Minibinder mutants against Xylella fastidiosa YbeY

The target was the endoribonuclease YbeY from Xylella fastidiosa.

Target sequence: MTRGPIFLNVGISYGLPRTKLPAAVSFRKWVAATLQGRIRKADLAIRIVDEKEGRALNYHYRNKDYATNVLSFPAQLPEPFPKALKIPLLGDIVMCAPVIAREATEQGKSLSAHYAHLTVHGTLHLLGWNHEDHQEADAMEQLEREILANLGISDPYLGEY

Starting binder sequence: GGDLAFRIFQQARFARLFSEAAAEDGDPHGARVLAEAEDVLAEYLDEVDDDEERTARLLRREFARLERDPENGPLLRAFRDLLFAP

Computed backbone of the complex, before any changes:
Amino acid sequence: MTRGPIFLNVGISYGLPRTKLPAAVSFRKWVAATLQGRIRKADLAIRIVDEKEGRALNYHYRNKDYATNVLSFPAQLPEPFPKALKIPLLGDIVMCAPVIAREATEQGKSLSAHYAHLTVHGTLHLLGWNHEDHQEADAMEQLEREILANLGISDPYLGEY
Amino acid sequence: GGDLAFRIFQQARFARLFSEAAAEDGDPHGARVLAEAEDVLAEYLDEVDDDEERTARLLRREFARLERDPENGPLLRAFRDLLFAP
């Protein structure tokens, strides 16, 4: 039964000053909304990075020499596992703060709404969702809209306001 | 280069989780070793941006020290291998 309370560990690492970044509680709320009805226990982490680290990660793991807004890294665990390790480790999300801030400005979105969307997006990738073709993209975008609506956040795909 | 901070962050988090699970499994030695690995990794997270090559060298030496105990070797080696994977 997946409708019960979510047992959720979300670690937030700030690789740059926090003064204009969402609080850890906001990231936890957005992840919890994404997991609701899908998984009852999860551990994941979000690292907020500057453009230098974001570019390095995108180059090393995606072979693209620029910083992108969000990267998802499914968990890769050392072995052997302790028997008591019973919470699913989903992986990590890297969010590049300067890229996200520029995108929010260019798209006329609040910074908070843009972070919420990208957190939902990155979390869905860790759950195995993708957008490699039109059908997959439409399904994932529809799910994102539904999750964000439950959070009170406008449809990110409507374009400009 | 450039991704060591992210790898340190990942491995410190896993070491903490594994340490807690080892304690629950009734393995106090494993729990202690993994907590020490977490402490080592966390110490270097703030410094890695200043000199990544120096930080990598120091982390390798710390893991070699911890691995001197043969009971520690297999698990610590797995963490080190993920930390320094190409």

Binding was never measured; every structure and outcome described here came from computational prediction.

The first mutant was G1S+E43R. Binder G1 only grazed target A56, and binder E43, in helix 2, had no stable target contact. The predicted hold on the target was neither tighter nor looser. S1 still just brushed A56 and R43 found no partner, so both probably lay too far out to matter. The starting design remained the current lead.

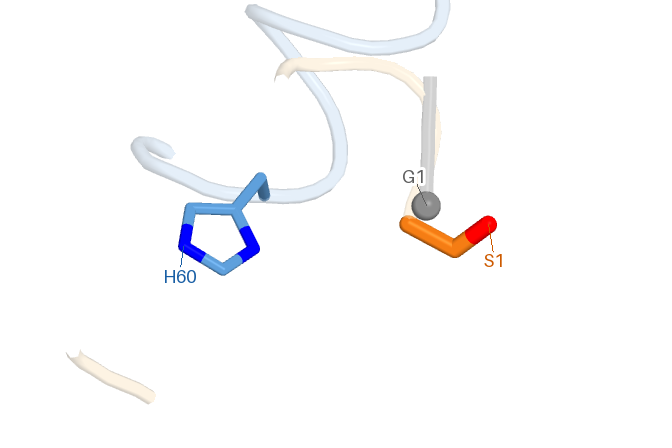
G1S near target H60, with the old side chain gray, the new one orange and target residues blue. Each close-up shows one of several predicted models, with close polar atoms joined by dashes; only those that persist from model to model count as bonds in the text.

L82Q replaced a helix 4 leucine that rested on P78 in a target loop. Affinity was estimated to be higher than that of the current lead, and the mutation was kept. Q82 made only glancing contact with target Q76. A polar side chain may suit this edge better, but the contacts did not explain the gain.

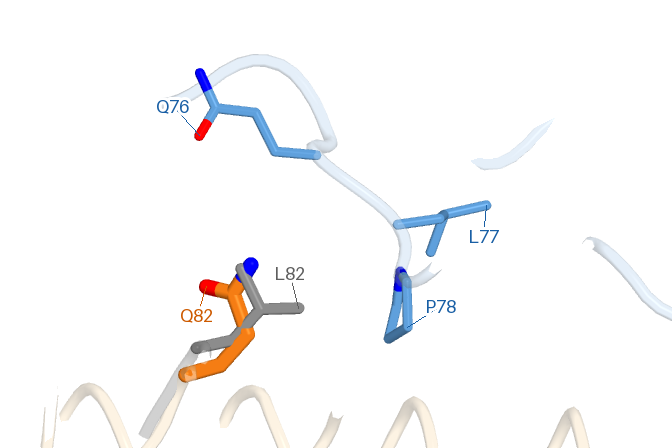
L82Q beside target Q76, L77 and P78.

R7I+R13F changed two helix 1 arginines: R7 hydrogen-bonded to target H60, while R13 formed a salt bridge with target D43 and lay against A45. The predicted outcome was a large loss of binding. The mutant could not be placed reliably on the target. Hydrophobic side chains presumably could not replace the polar interactions, though the effects of the two mutations were not separable.

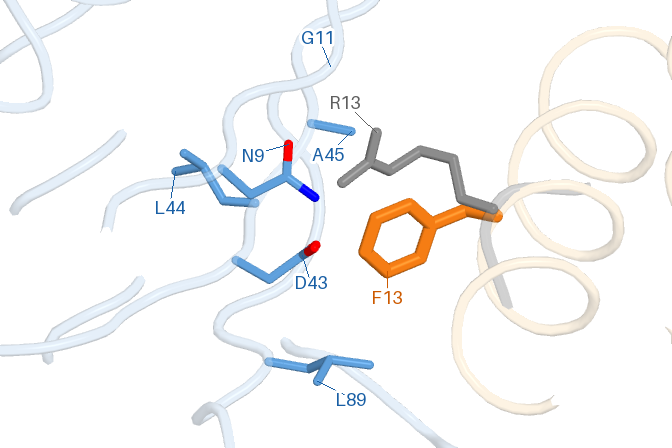
R13F, overlaid on the earlier design's pose, near target D43, A45 and L89.

R7T+R13K put polar residues at the same positions, where the arginines met target H60, D43 and A45. This mutant was expected to bind more weakly than the current lead. T7 had no lasting contact, while K13 paired with target D92 and hydrogen-bonded to the G91 backbone. Binder R16 picked up target D43, but binder D3 lost its hydrogen bond to target Y61. Keeping a positive charge at position 13 was apparently not enough in this pair.

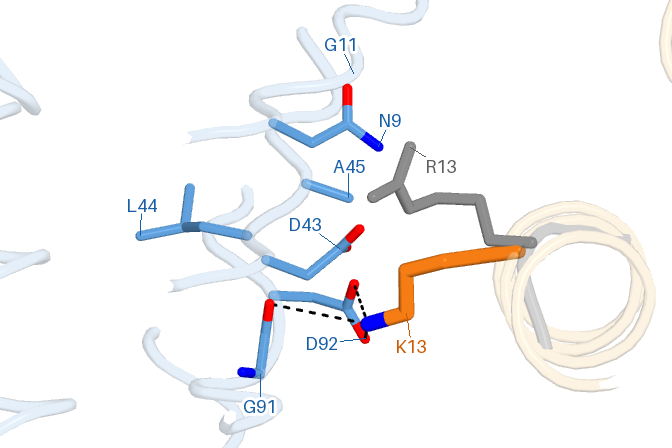
R13K among target D43, A45, G91 and D92.

F6V+R7F altered binder F6, which sat against target L57, Y61, F73, D92 and V94, and binder R7, the partner of target H60. The mutant was predicted to bind far less avidly than the current lead. No dependable binding pose emerged. Valine may have underfilled this largely hydrophobic patch, and phenylalanine could not supply the arginine's hydrogen bond.

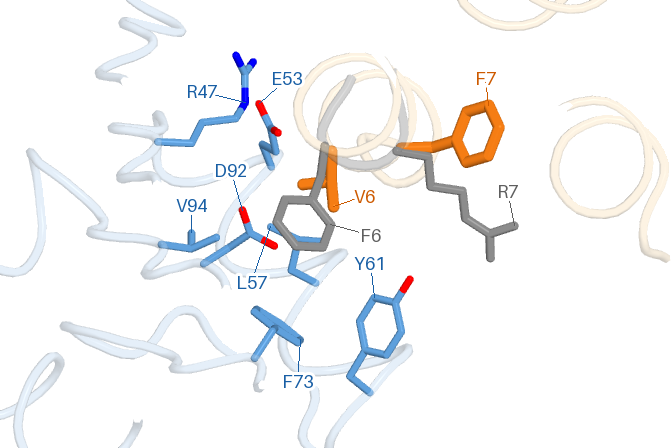
F6V+R7F, overlaid on the earlier design's pose, near target L57, Y61, F73 and V94.

F9M replaced a helix 1 ring that touched target S13, A45, I46 and R47. The modelled hold on the target was about the same, so the mutation was not carried forward here. M9 retained S13 and R47, while binder L75 reached target P78 and binder Q82 hydrogen-bonded to the target Q76 backbone. The gains and losses may have cancelled.

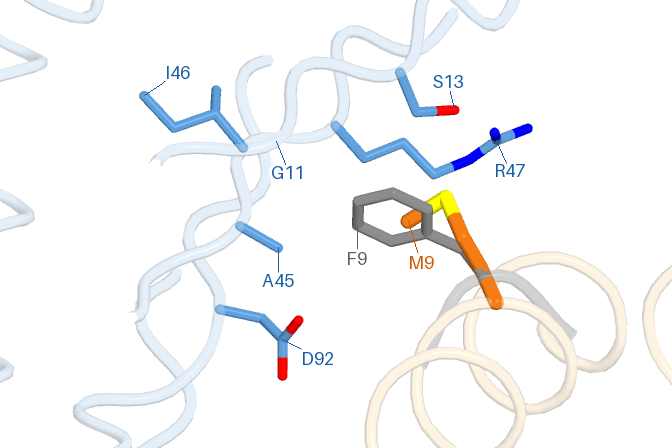
F9M beside target S13, A45, I46 and R47.

F6A removed the binder ring that lay among target L57, Y61, F73, D92 and V94. Estimated affinity was far lower than that of the current lead. The binder had no well-defined position on the target. With nothing else changed, this suggested that F6 was an anchor for which a methyl group was too small a substitute.

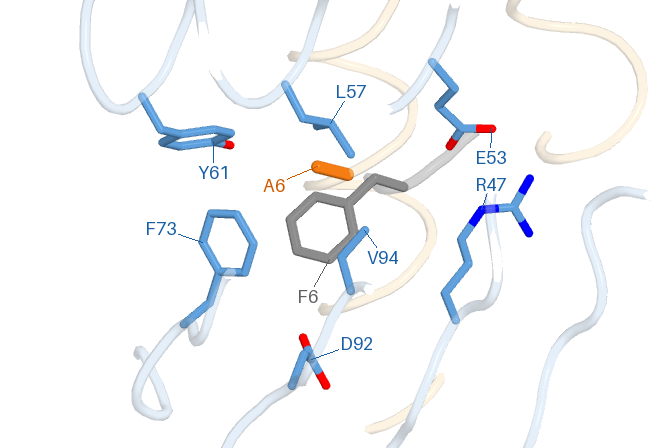
F6A with target L57, Y61, F73, D92 and V94.

D3V changed an aspartate at the start of helix 1 that hydrogen-bonded to target Y61. The computed outcome was a gain in binding, and this mutant became the current lead. V3 leaned on target H60, which also gained a hydrogen bond with the backbone of binder P86. Binder L75 met target P80, binder Q82 bonded to the target Q76 backbone, and binder D49 no longer sat near the like-charged target E53. A small nonpolar residue, cheaper to bury than a carboxylate, probably suited this spot.

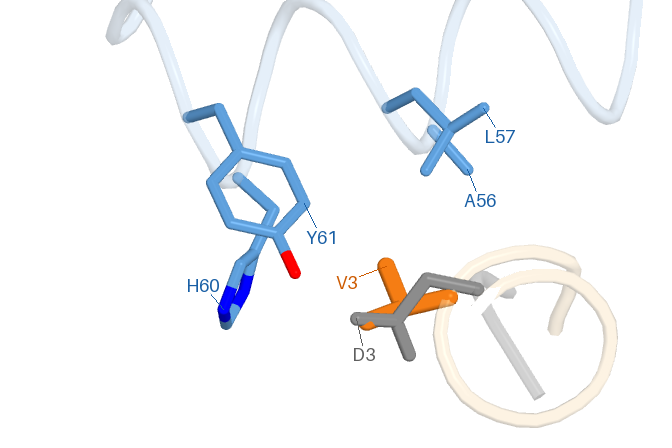
D3V near target A56, L57, H60 and Y61.

F9M was then made in the V3 background, where F9 touched target S13, A45 and R47. The mutant was expected to bind more tightly than the current lead, and replaced it. M9 contacted only R47, but binder F6, L75 and A78 gained contacts with target Y61, E79 and P78, respectively. Flexible methionine may have let the rest of the interface settle, a benefit that seemed to depend on the background.

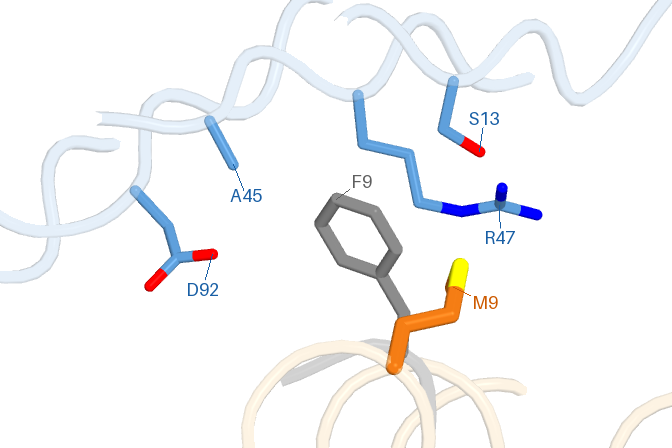
F9M beside target S13, A45, R47 and D92.

F79I changed a helix 4 phenylalanine lying against target P78. The mutant was predicted to bind less avidly than the current lead. I79 had no persistent target contact, and binder D25 lost its hydrogen bonds to the target K83 and A84 backbone, though binder R16 and P74 gained contacts. The short, branched isoleucine probably could not reach P78.

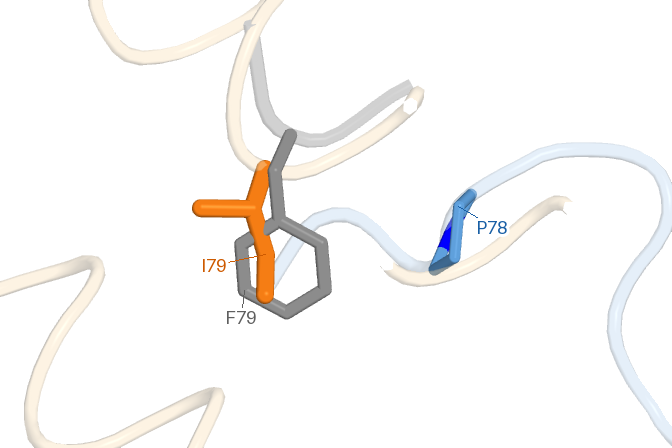
F79I next to target P78.

D49R+F79M combined a mutation at binder D49, a helix 2 residue without a regular target partner, with another replacement of the ring on target P78. The predicted hold was tighter, and both mutations were kept. M79 stayed on P78, binder Q10 packed against target D92, and binder F14 traded target L89 for F81 and I87. R49 lay near target R47, a like-charge pairing with no obvious benefit. Methionine's reach may have helped, but neither mutation was tested alone.

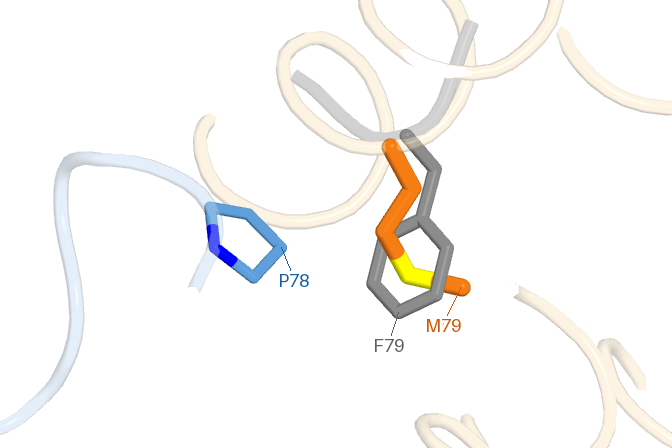
F79M next to target P78.

F6L put an aliphatic side chain where the binder ring met target L57, Y61, F73, D92 and V94. Affinity was estimated to be lower than that of the current lead. L6 kept all those partners except Y61, and binder F14 lost target F81 and I87. Leucine seemed to fill much of the patch, consistent with a milder penalty than alanine's.

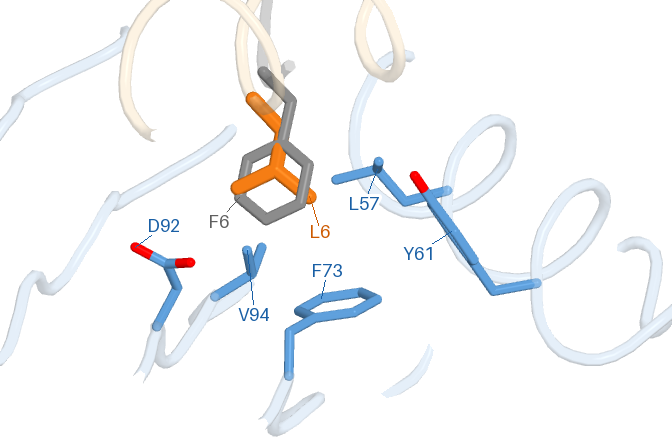
F6L among target L57, Y61, F73, D92 and V94.

R7N shortened the binder residue that by now hydrogen-bonded to both target H60 and Y61. The modelled outcome was a large loss of binding. N7 kept only the bond to Y61, and binder Q10 and F14 lost their recently gained packing. Arginine's length was probably needed to span the two target residues.

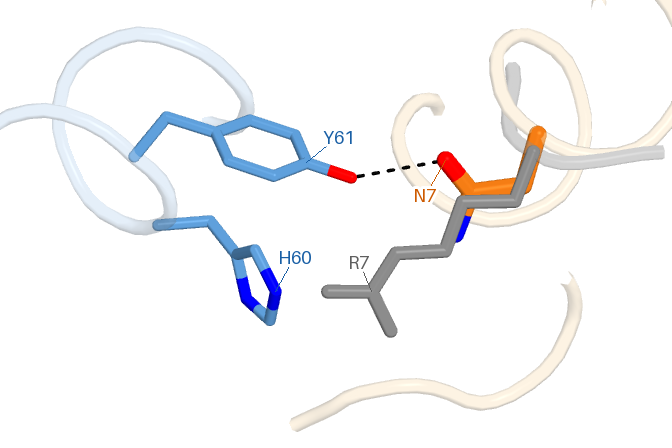
R7N beside target H60 and Y61.

M9F+D25E restored phenylalanine where M9 touched target R47, and lengthened D25, which met target L85 at the end of helix 1. The mutant was expected to bind far more weakly than the current lead. F9 spread over target S13, A45, I46 and R47, and E25 hydrogen-bonded to the target K83 and A84 backbone. These added contacts did not explain the result. Losses elsewhere may have mattered more: binder F14 left target F81 and I87, and binder R16 lost its salt bridge to target D43.

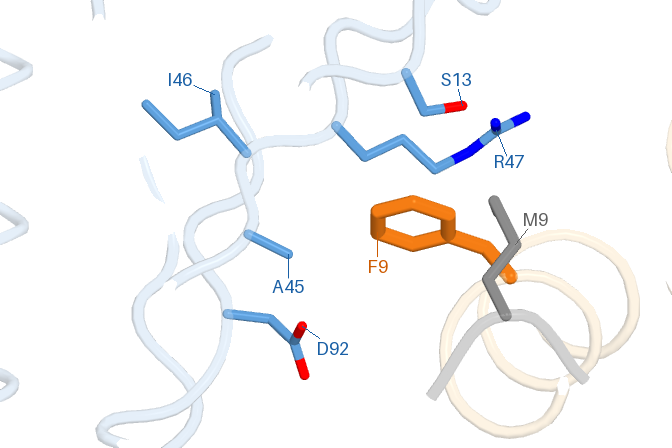
M9F with target S13, A45, I46 and R47.

Q82N trimmed a methylene from the binder glutamine that hydrogen-bonded to the target Q76 backbone and rested on P78. The mutant was predicted to bind less avidly than the current lead. N82 only skimmed both residues, so it was probably too short. The hydrogen bond may not be the whole story, since glutamine had first outranked leucine without it.

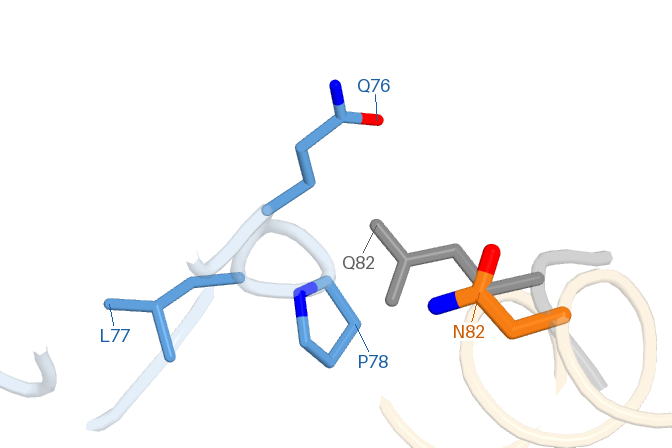
Q82N near target Q76, L77 and P78.

Q10Y replaced a helix 1 glutamine that hydrogen-bonded to target D92 and packed against it. The computed hold on the target was much looser. The prediction gave no trustworthy arrangement of the complex. Tyrosine was perhaps too bulky and rigid for this central position.

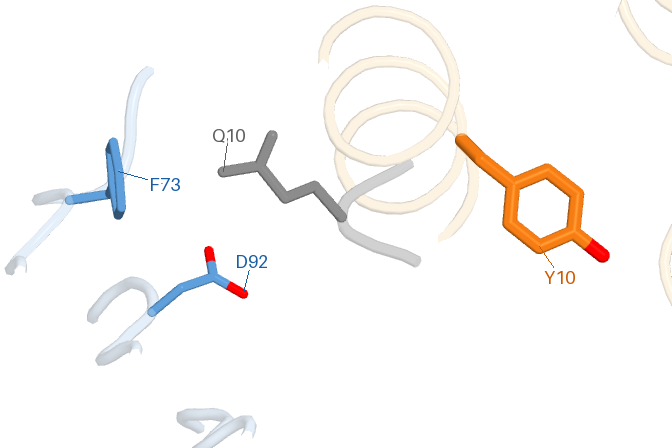
Q10Y, overlaid on the earlier design's pose, near target F73 and D92.

F6G deleted the binder side chain that covered target L57, Y61, F73, D92 and V94. Estimated affinity was far below that of the current lead. G6 made just a faint contact with target R47, and binder R7 lost its bond to target H60. The vacated patch was the likely cause, and glycine may also have destabilized the helix.

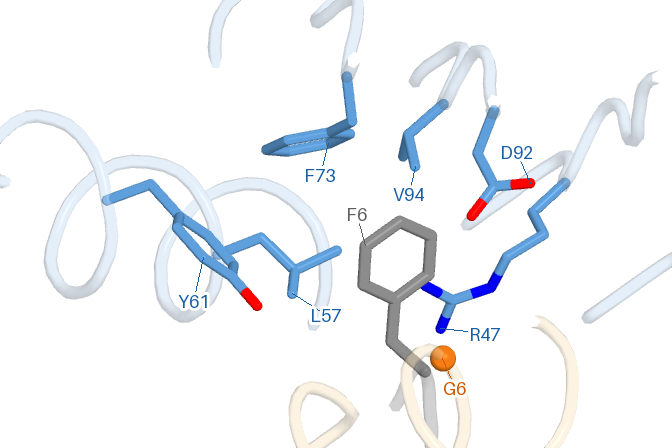
F6G with target R47, L57, Y61, F73 and V94.

F18N changed a helix 1 ring nestled against target F81, P82 and L85. The predicted outcome was a large loss of binding. N18 scarcely reached L85, and binder F14 and A21 also lost contacts with that target loop. A small polar amide was presumably a poor match for so hydrophobic a surface.

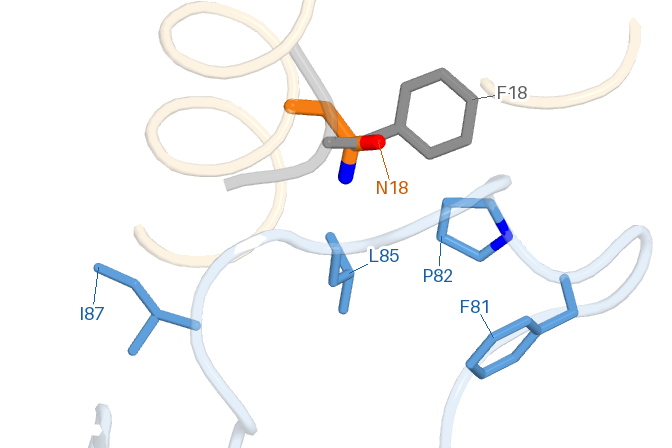
F18N beside target F81, P82, L85 and I87.

The best design overall was D3V+F9M+D49R+F79M+L82Q. It had a confidently modelled interface and was predicted to bind far better than the starting binder.

Final binder sequence: GGVLAFRIMQQARFARLFSEAAAEDGDPHGARVLAEAEDVLAEYLDEVRDDEERTARLLRREFARLERDPENGPLLRAMRDQLFAP

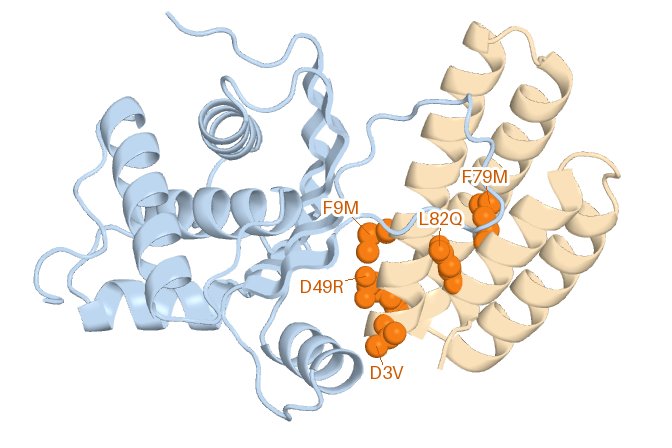
The final complex, with the target pale blue, the binder pale orange and side chains that differ from the start as orange spheres.

The predictions favored an interface carried mainly by binder helix 1. They favored a large aromatic at position 6 for the target patch of L57, Y61, F73 and V94, and phenylalanine at 18, alongside the unvaried F14 and L17, for the target's hydrophobic loop. The preferred polar contacts were a long arginine at 7 for target H60 and Y61, and glutamine at 10 for target D92. Arginine at 13 faced the acidic target D43 and D92, though it was never changed alone. Valine was preferred at 3 and, with that in place, methionine at 9. On helix 4, the predictions favored a hydrophobic residue at 79 long enough to reach target P78, and glutamine at 82 near target Q76.

The changes to avoid, by these predictions, were shrinking binder positions 6, 7, 18, 79 or 82, putting tyrosine at 10, and making 7 and 13 hydrophobic together. Extra contacts at a mutated residue did not by themselves mean better predicted binding.